User: The target is a DUF1579 domain-containing protein from Actinomycetes, and the binder is a minibinder.

Target sequence: MDDELRRLDRLTGTWKVTGGVTGTTTYEWLDGGHFLVQRGVLDHDGHRVSMTEIIGRDHPFGEEPGTEIKARAYDADGNTLDYVYELDGDTLTIWGGFKGSPGYFRGTFDATGDRLTGDWVYPGGGYHAEMERIA

Starting binder sequence: MIKEDIDRYIELLEELYKKAKKSDDSMRRQSAFYFKGMIKELKKEKNADSIDESAKNLFDEGEYKLVLRALELDGDEEGIEFLEKLREKYNQ

All structures and binding outcomes here are computed predictions, not measurements.

What happens with S26V, M27A, Q30R and G37W together in the binder's second helix?

Model: This candidate is far less likely to bind, by the model. In the starting baseline, binder Ser26 hydrogen-bonds to target Thr80, Met27 rests on target Gly97, and Gln30 lies against target Leu81 and Asp82, hydrogen-bonding to the latter's backbone. The candidate has no reliable placement. Lost hydrogen bonds or a bulky tryptophan near target Pro123 and Gly124 could be responsible, but the mutations cannot be separated.

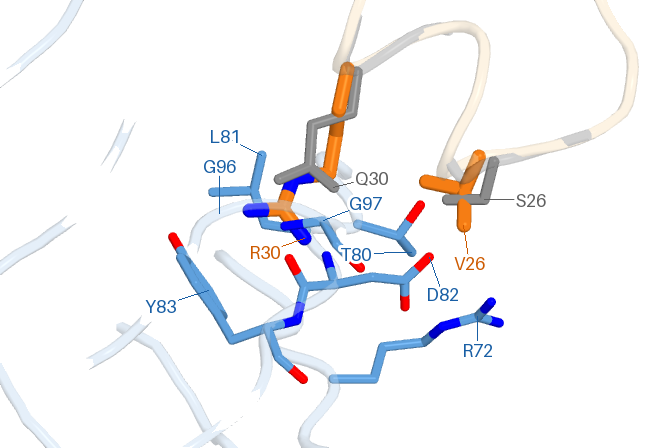
Q30R and S26V, laid onto the earlier design's pose near target Thr80, Leu81 and Asp82, with old side chains gray, new ones orange and target residues blue. The close-ups each come from a single predicted structure, whose polar contacts are dashed; only those that persist from model to model count as bonds in the text.

User: What about K36N, D60S, G62E and L73E?

Model: That set scores below the baseline. Binder Gly62 only grazes target Gly100, Ser101 and Pro102, whereas glutamate presses against them. Binder position 60 loses its faint touch on target Pro102, and binder Glu63 loses target Pro123. Positions 36 and 73 make no lasting contact either way. Crowding at 62 is possible, though not isolated here.

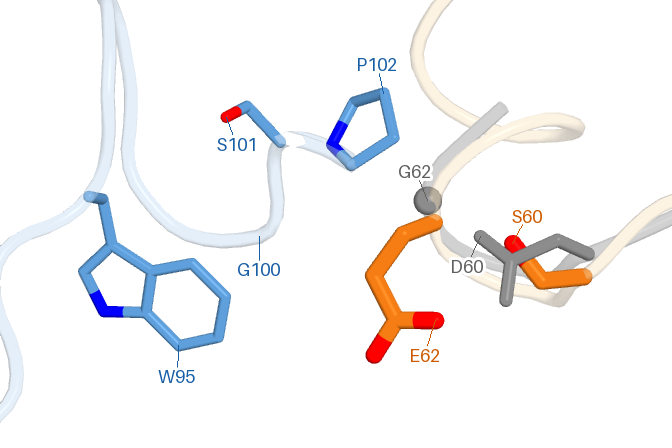
G62E and D60S beside target Gly100, Ser101 and Pro102.

User: And E14K, in the first helix?

Model: Predicted affinity is about the same, so the baseline stays. Neither side chain holds a contact with the target, which probably explains why reversing the charge matters so little.

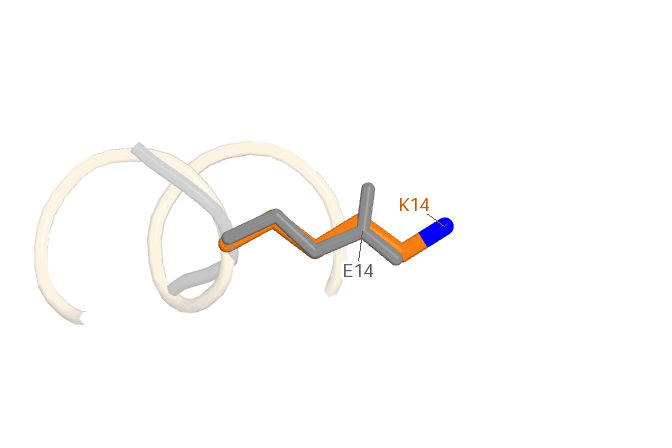
E14K, with no target residue close enough to draw.

User: How does L66Y fare in the fourth helix?

Model: It scores far below the baseline. Binder Leu66 sits against target Phe98 and Pro102, a nonpolar patch suited to leucine. With tyrosine, the model cannot place the binder with confidence, suggesting that the larger, rigid ring fits poorly.

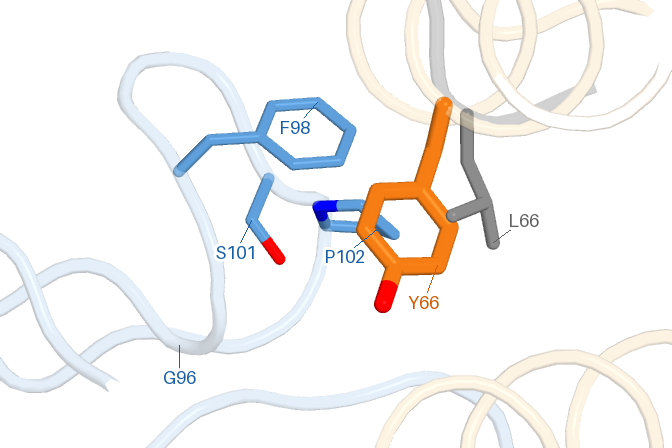
L66Y near target Phe98 and Pro102.

User: What does F82L do in the fifth helix?

Model: The candidate is about as likely to bind, by the model, and is not kept. One hydrophobic residue replaces another at a binder position where neither engages the target.

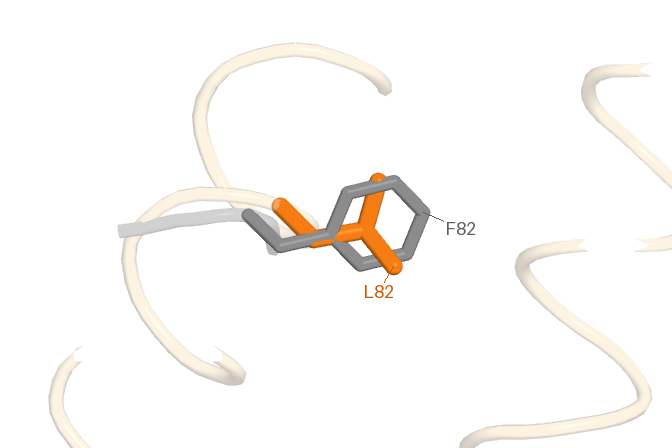
F82L, with no target residue near enough to show.

User: And D60K, in the loop before the fourth helix?

Model: It scores level with the baseline, which stands. Binder Asp60 just brushes target Pro102, and lysine makes no lasting contact, so that touch appears dispensable.

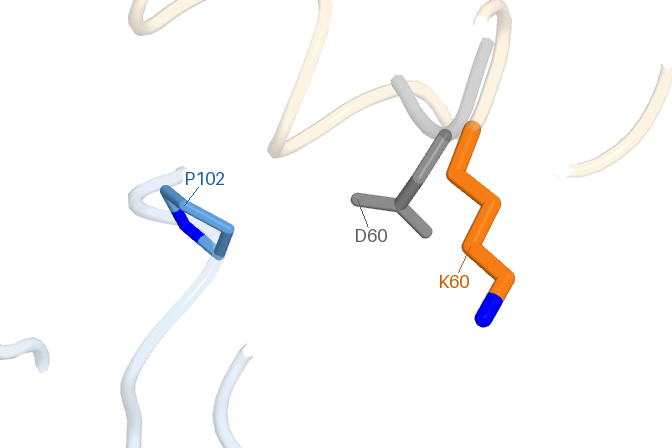
D60K near target Pro102.

User: What about R69V in the fourth helix?

Model: Predicted affinity is lower. Binder Arg69 lies against target Phe98, and valine loses that contact. Arginine's long chain and flat, charged tip can both sit well on an aromatic ring, while valine is probably too short to reach.

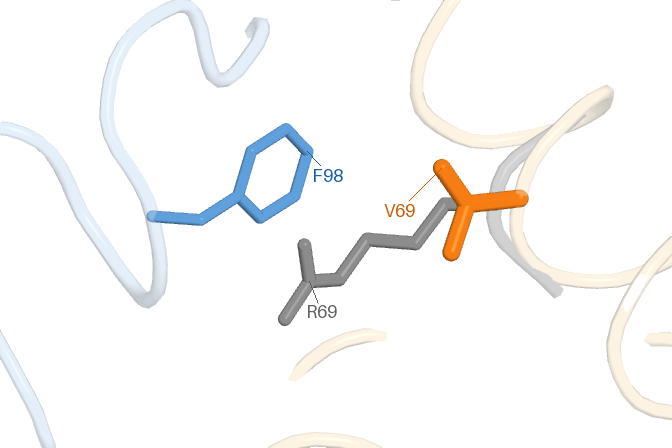
R69V beside target Phe98.

User: How does D60N compare?

Model: Predicted affinity is essentially unchanged, and the baseline holds. Asparagine grazes target Pro102 as aspartate does. Together with the lysine result, this suggests that charge at binder position 60 matters little.

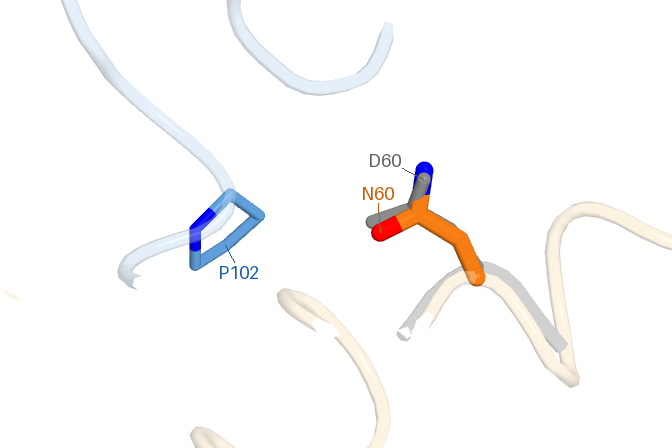
D60N near target Pro102.

User: And L66F?

Model: By the model, it is much less likely to bind. Leucine's fit against target Phe98 and Pro102 gives way to an uncertain binding position. Phenylalanine lacks tyrosine's hydroxyl and fares similarly, so the ring's size or shape is the likelier problem.

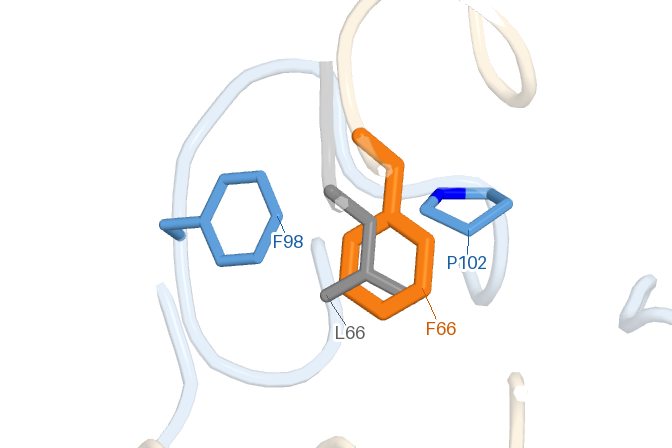
L66F near target Phe98 and Pro102.

User: What happens with G62S, early in the fourth helix?

Model: Predicted affinity is far lower. Where glycine skims target Gly100 to Pro102, serine presses on Pro102. New hydrogen bonds also appear, from binder Ser26 to target Arg72 and from binder Tyr34 to the backbone of target Gly96. These gains do not explain the drop. With the glutamate candidate, the result hints that this spot suits having no side chain.

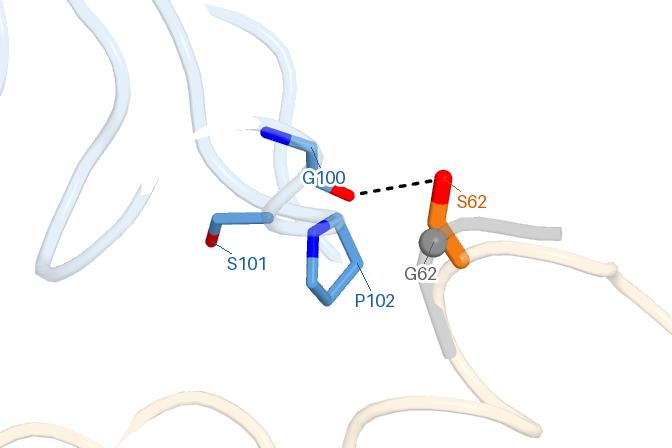
G62S beside target Gly100, Ser101 and Pro102.

User: What about M38R in the second helix?

Model: That candidate scores well below the baseline, a large drop. Binder Met38 rests on target Pro123, a flexible nonpolar chain against a nonpolar ring. With arginine, no dependable pose emerges, perhaps because a charge is costly to bury there.

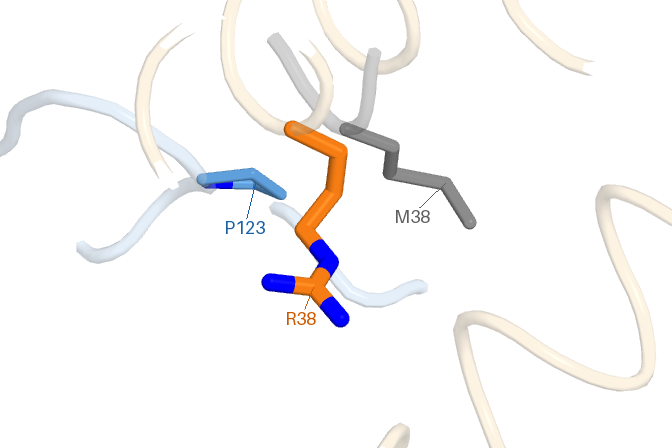
M38R near target Pro123.

User: And Y34R, D60L, E63D and L66M together?

Model: They make the binder far less likely to bind, by the model. In the baseline, binder Tyr34 lies across target Pro102, Gly103, Tyr122 and Pro123, while binder Glu63 meets both prolines and Leu66 meets target Phe98 and Pro102. The candidate has no trustworthy placement. Trading the ring at 34 for a charge is a plausible cause, but no mutation is isolated.

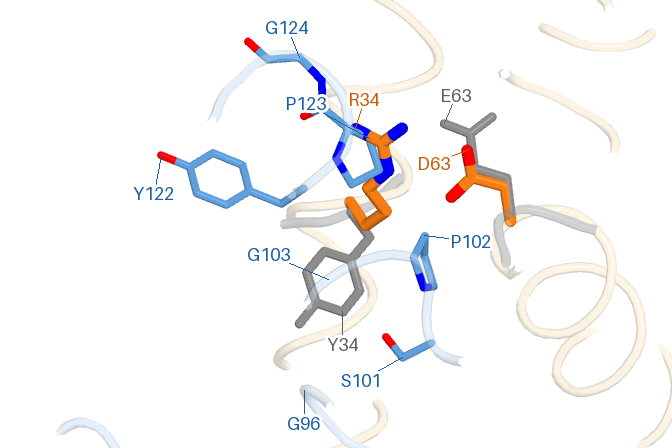
Y34R and E63D, laid onto the earlier design's pose near target Pro102, Tyr122 and Pro123.

User: How does M27V fare in the second helix?

Model: Predicted affinity is higher, and this candidate becomes the baseline. Methionine rests only on target Gly97, whereas valine nestles against target Asp82, Gly97 and Phe98. Binder Ser26 also gains a hydrogen bond to target Arg72. The compact, branched side chain may let the helix settle more snugly.

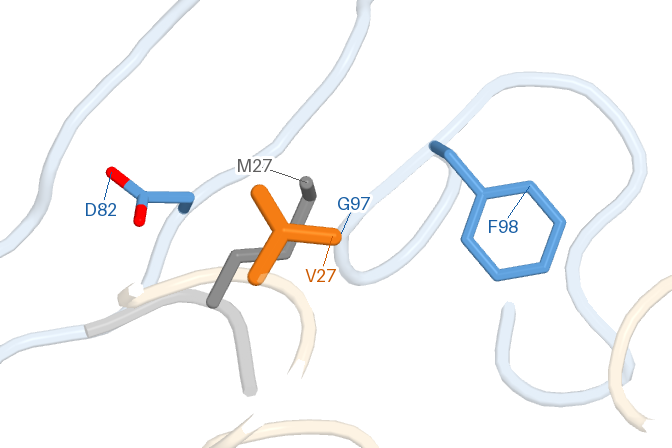
M27V beside target Asp82, Gly97 and Phe98.

User: What about Q30K, F33Q, Y34F and K65R on top of that?

Model: The combination scores far below the new baseline. It alters binder Gln30, which bonds to the backbone of target Asp82; Phe33, which meets target Tyr122; Tyr34, which spans the prolines; and Lys65, which touches target Gly100. The model finds no convincing pose. Losing the amide at 30 or the ring at 33 could matter, but the blame cannot be assigned.

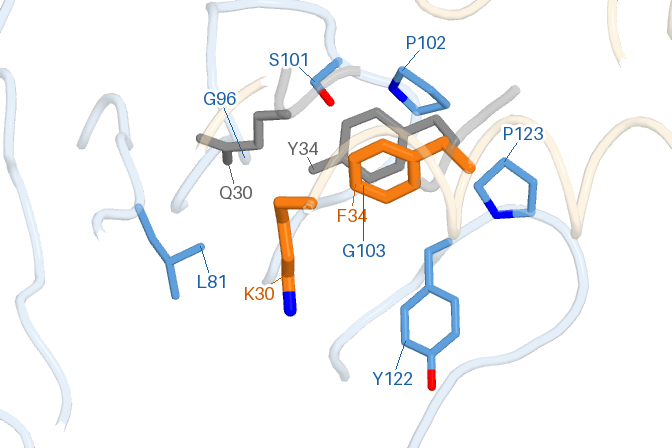
Y34F and Q30K near target Leu81, Pro102, Tyr122 and Pro123.

User: And S31A, also in the second helix?

Model: Predicted affinity hardly moves, so serine stays. Its faint touch on target Phe98 disappears with alanine, as does binder Val27's contact with that ring. Neither seems essential.

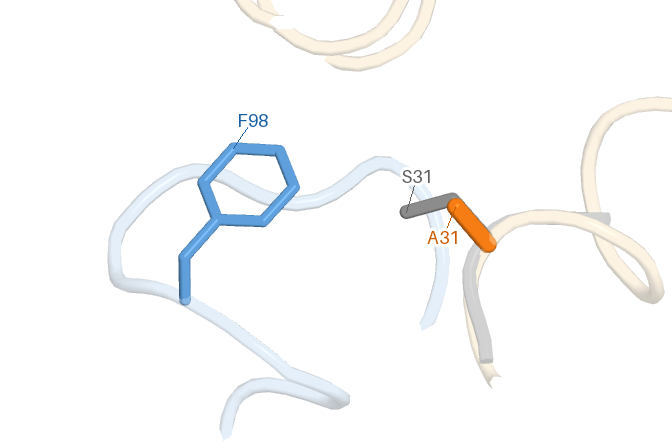
S31A near target Phe98.

User: What do F33K, E63A, L66F and R69N do?

Model: Together they give a much lower predicted affinity. Binder Lys33 loses target Tyr122, Asn69 loses target Phe98, and Ala63 only grazes target Pro102, while binder Lys65 comes off target Gly100. Phe66 does contact target Phe98 and Pro102 here, so the ring can be placed, although it scores poorly alone. Several losses probably add up.

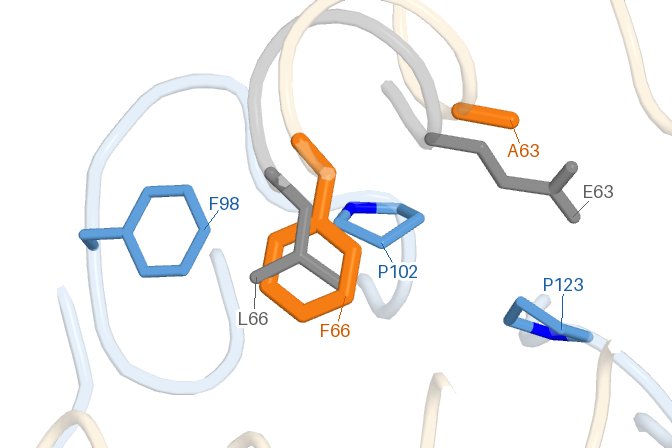
L66F and E63A near target Phe98, Pro102 and Pro123.

User: How about Y34F, E63N, L71N and E77K?

Model: This candidate is more likely to bind, by the model, and all four mutations enter the baseline. Binder Phe34 keeps target Pro102, Gly103 and Pro123, gives up Tyr122, and adds Gly96 and Ser101. Binder Asn63 only brushes the prolines that glutamate lay against, and positions 71 and 77 remain out of contact.

Dropping a hydroxyl and a charge may suit this largely nonpolar surface. Still, no single mutation earns the credit, and Y34F also appears in an earlier set that scores far below its baseline.

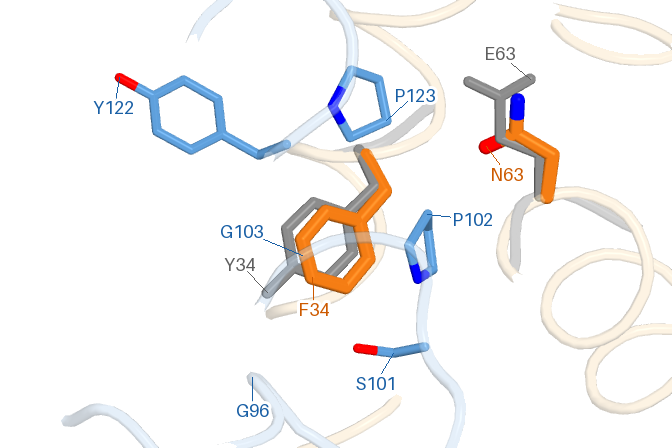
Y34F and E63N near target Gly96, Ser101, Pro102 and Pro123.

User: And N91S, near the binder's C-terminus?

Model: It scores about the same as the baseline and is not adopted. Neither polar side chain makes lasting contact with the target from this loop.

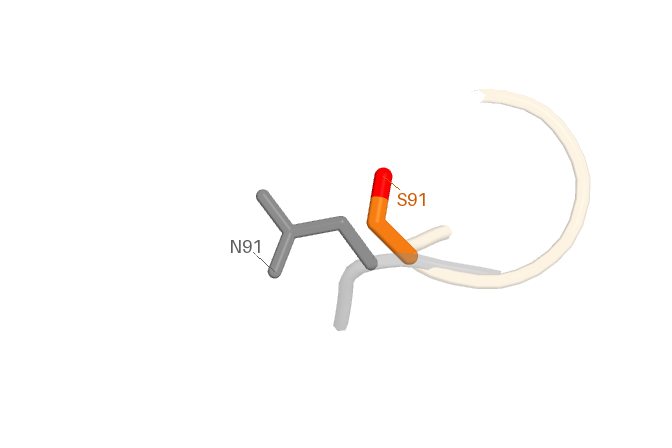
N91S, with no target residue within drawing range.

User: Which design comes out best, and what does this target want from a binder?

Model: The best carries M27V, Y34F, E63N, L71N and E77K. Its predicted affinity is far higher than the starting design's, and its interface is modelled with confidence.

Final binder sequence: MIKEDIDRYIELLEELYKKAKKSDDSVRRQSAFFFKGMIKELKKEKNADSIDESAKNLFDEGNYKLVLRANELDGDKEGIEFLEKLREKYNQ

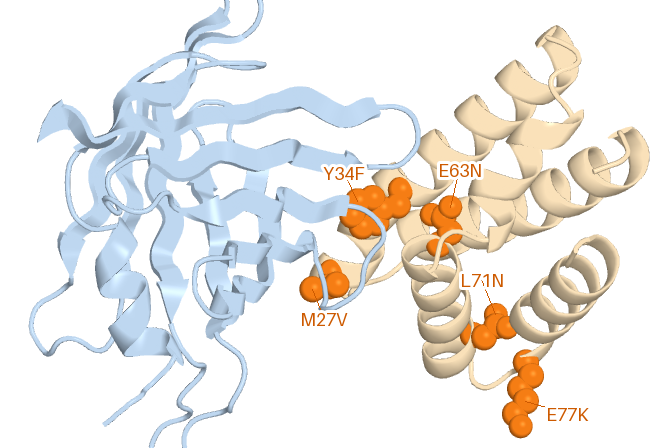
The whole final complex, with the target pale blue, the binder pale orange and side chains that differ from the start as orange spheres.

The predictions favor an interface carried by the binder's second and fourth helices. At its polar end, binder Ser26 hydrogen-bonds to target Arg72 and Asp82, and binder Gln30 to the backbone of Asp82. Beside them, compact valine is preferred to methionine at 27.

The rest is largely nonpolar packing. The favored binder has an aromatic ring at 33 against target Tyr122, another at 34 among target Gly96, Ser101, Pro102, Gly103 and Pro123, and methionine at 38 on Pro123. Support for positions 26, 30, 33 and 34 comes only from contacts and grouped mutations. On the fourth helix, binder Leu66 fits target Phe98 and Pro102, the long Arg69 reaches Phe98, and Lys65 touches target Gly100.

Binder positions 14, 31, 60, 82 and 91 tolerate the single mutations tried. The predictions argue against aromatic rings at 66, arginine at 38, a short side chain at 69, and replacing Gly62, even with something as small as serine.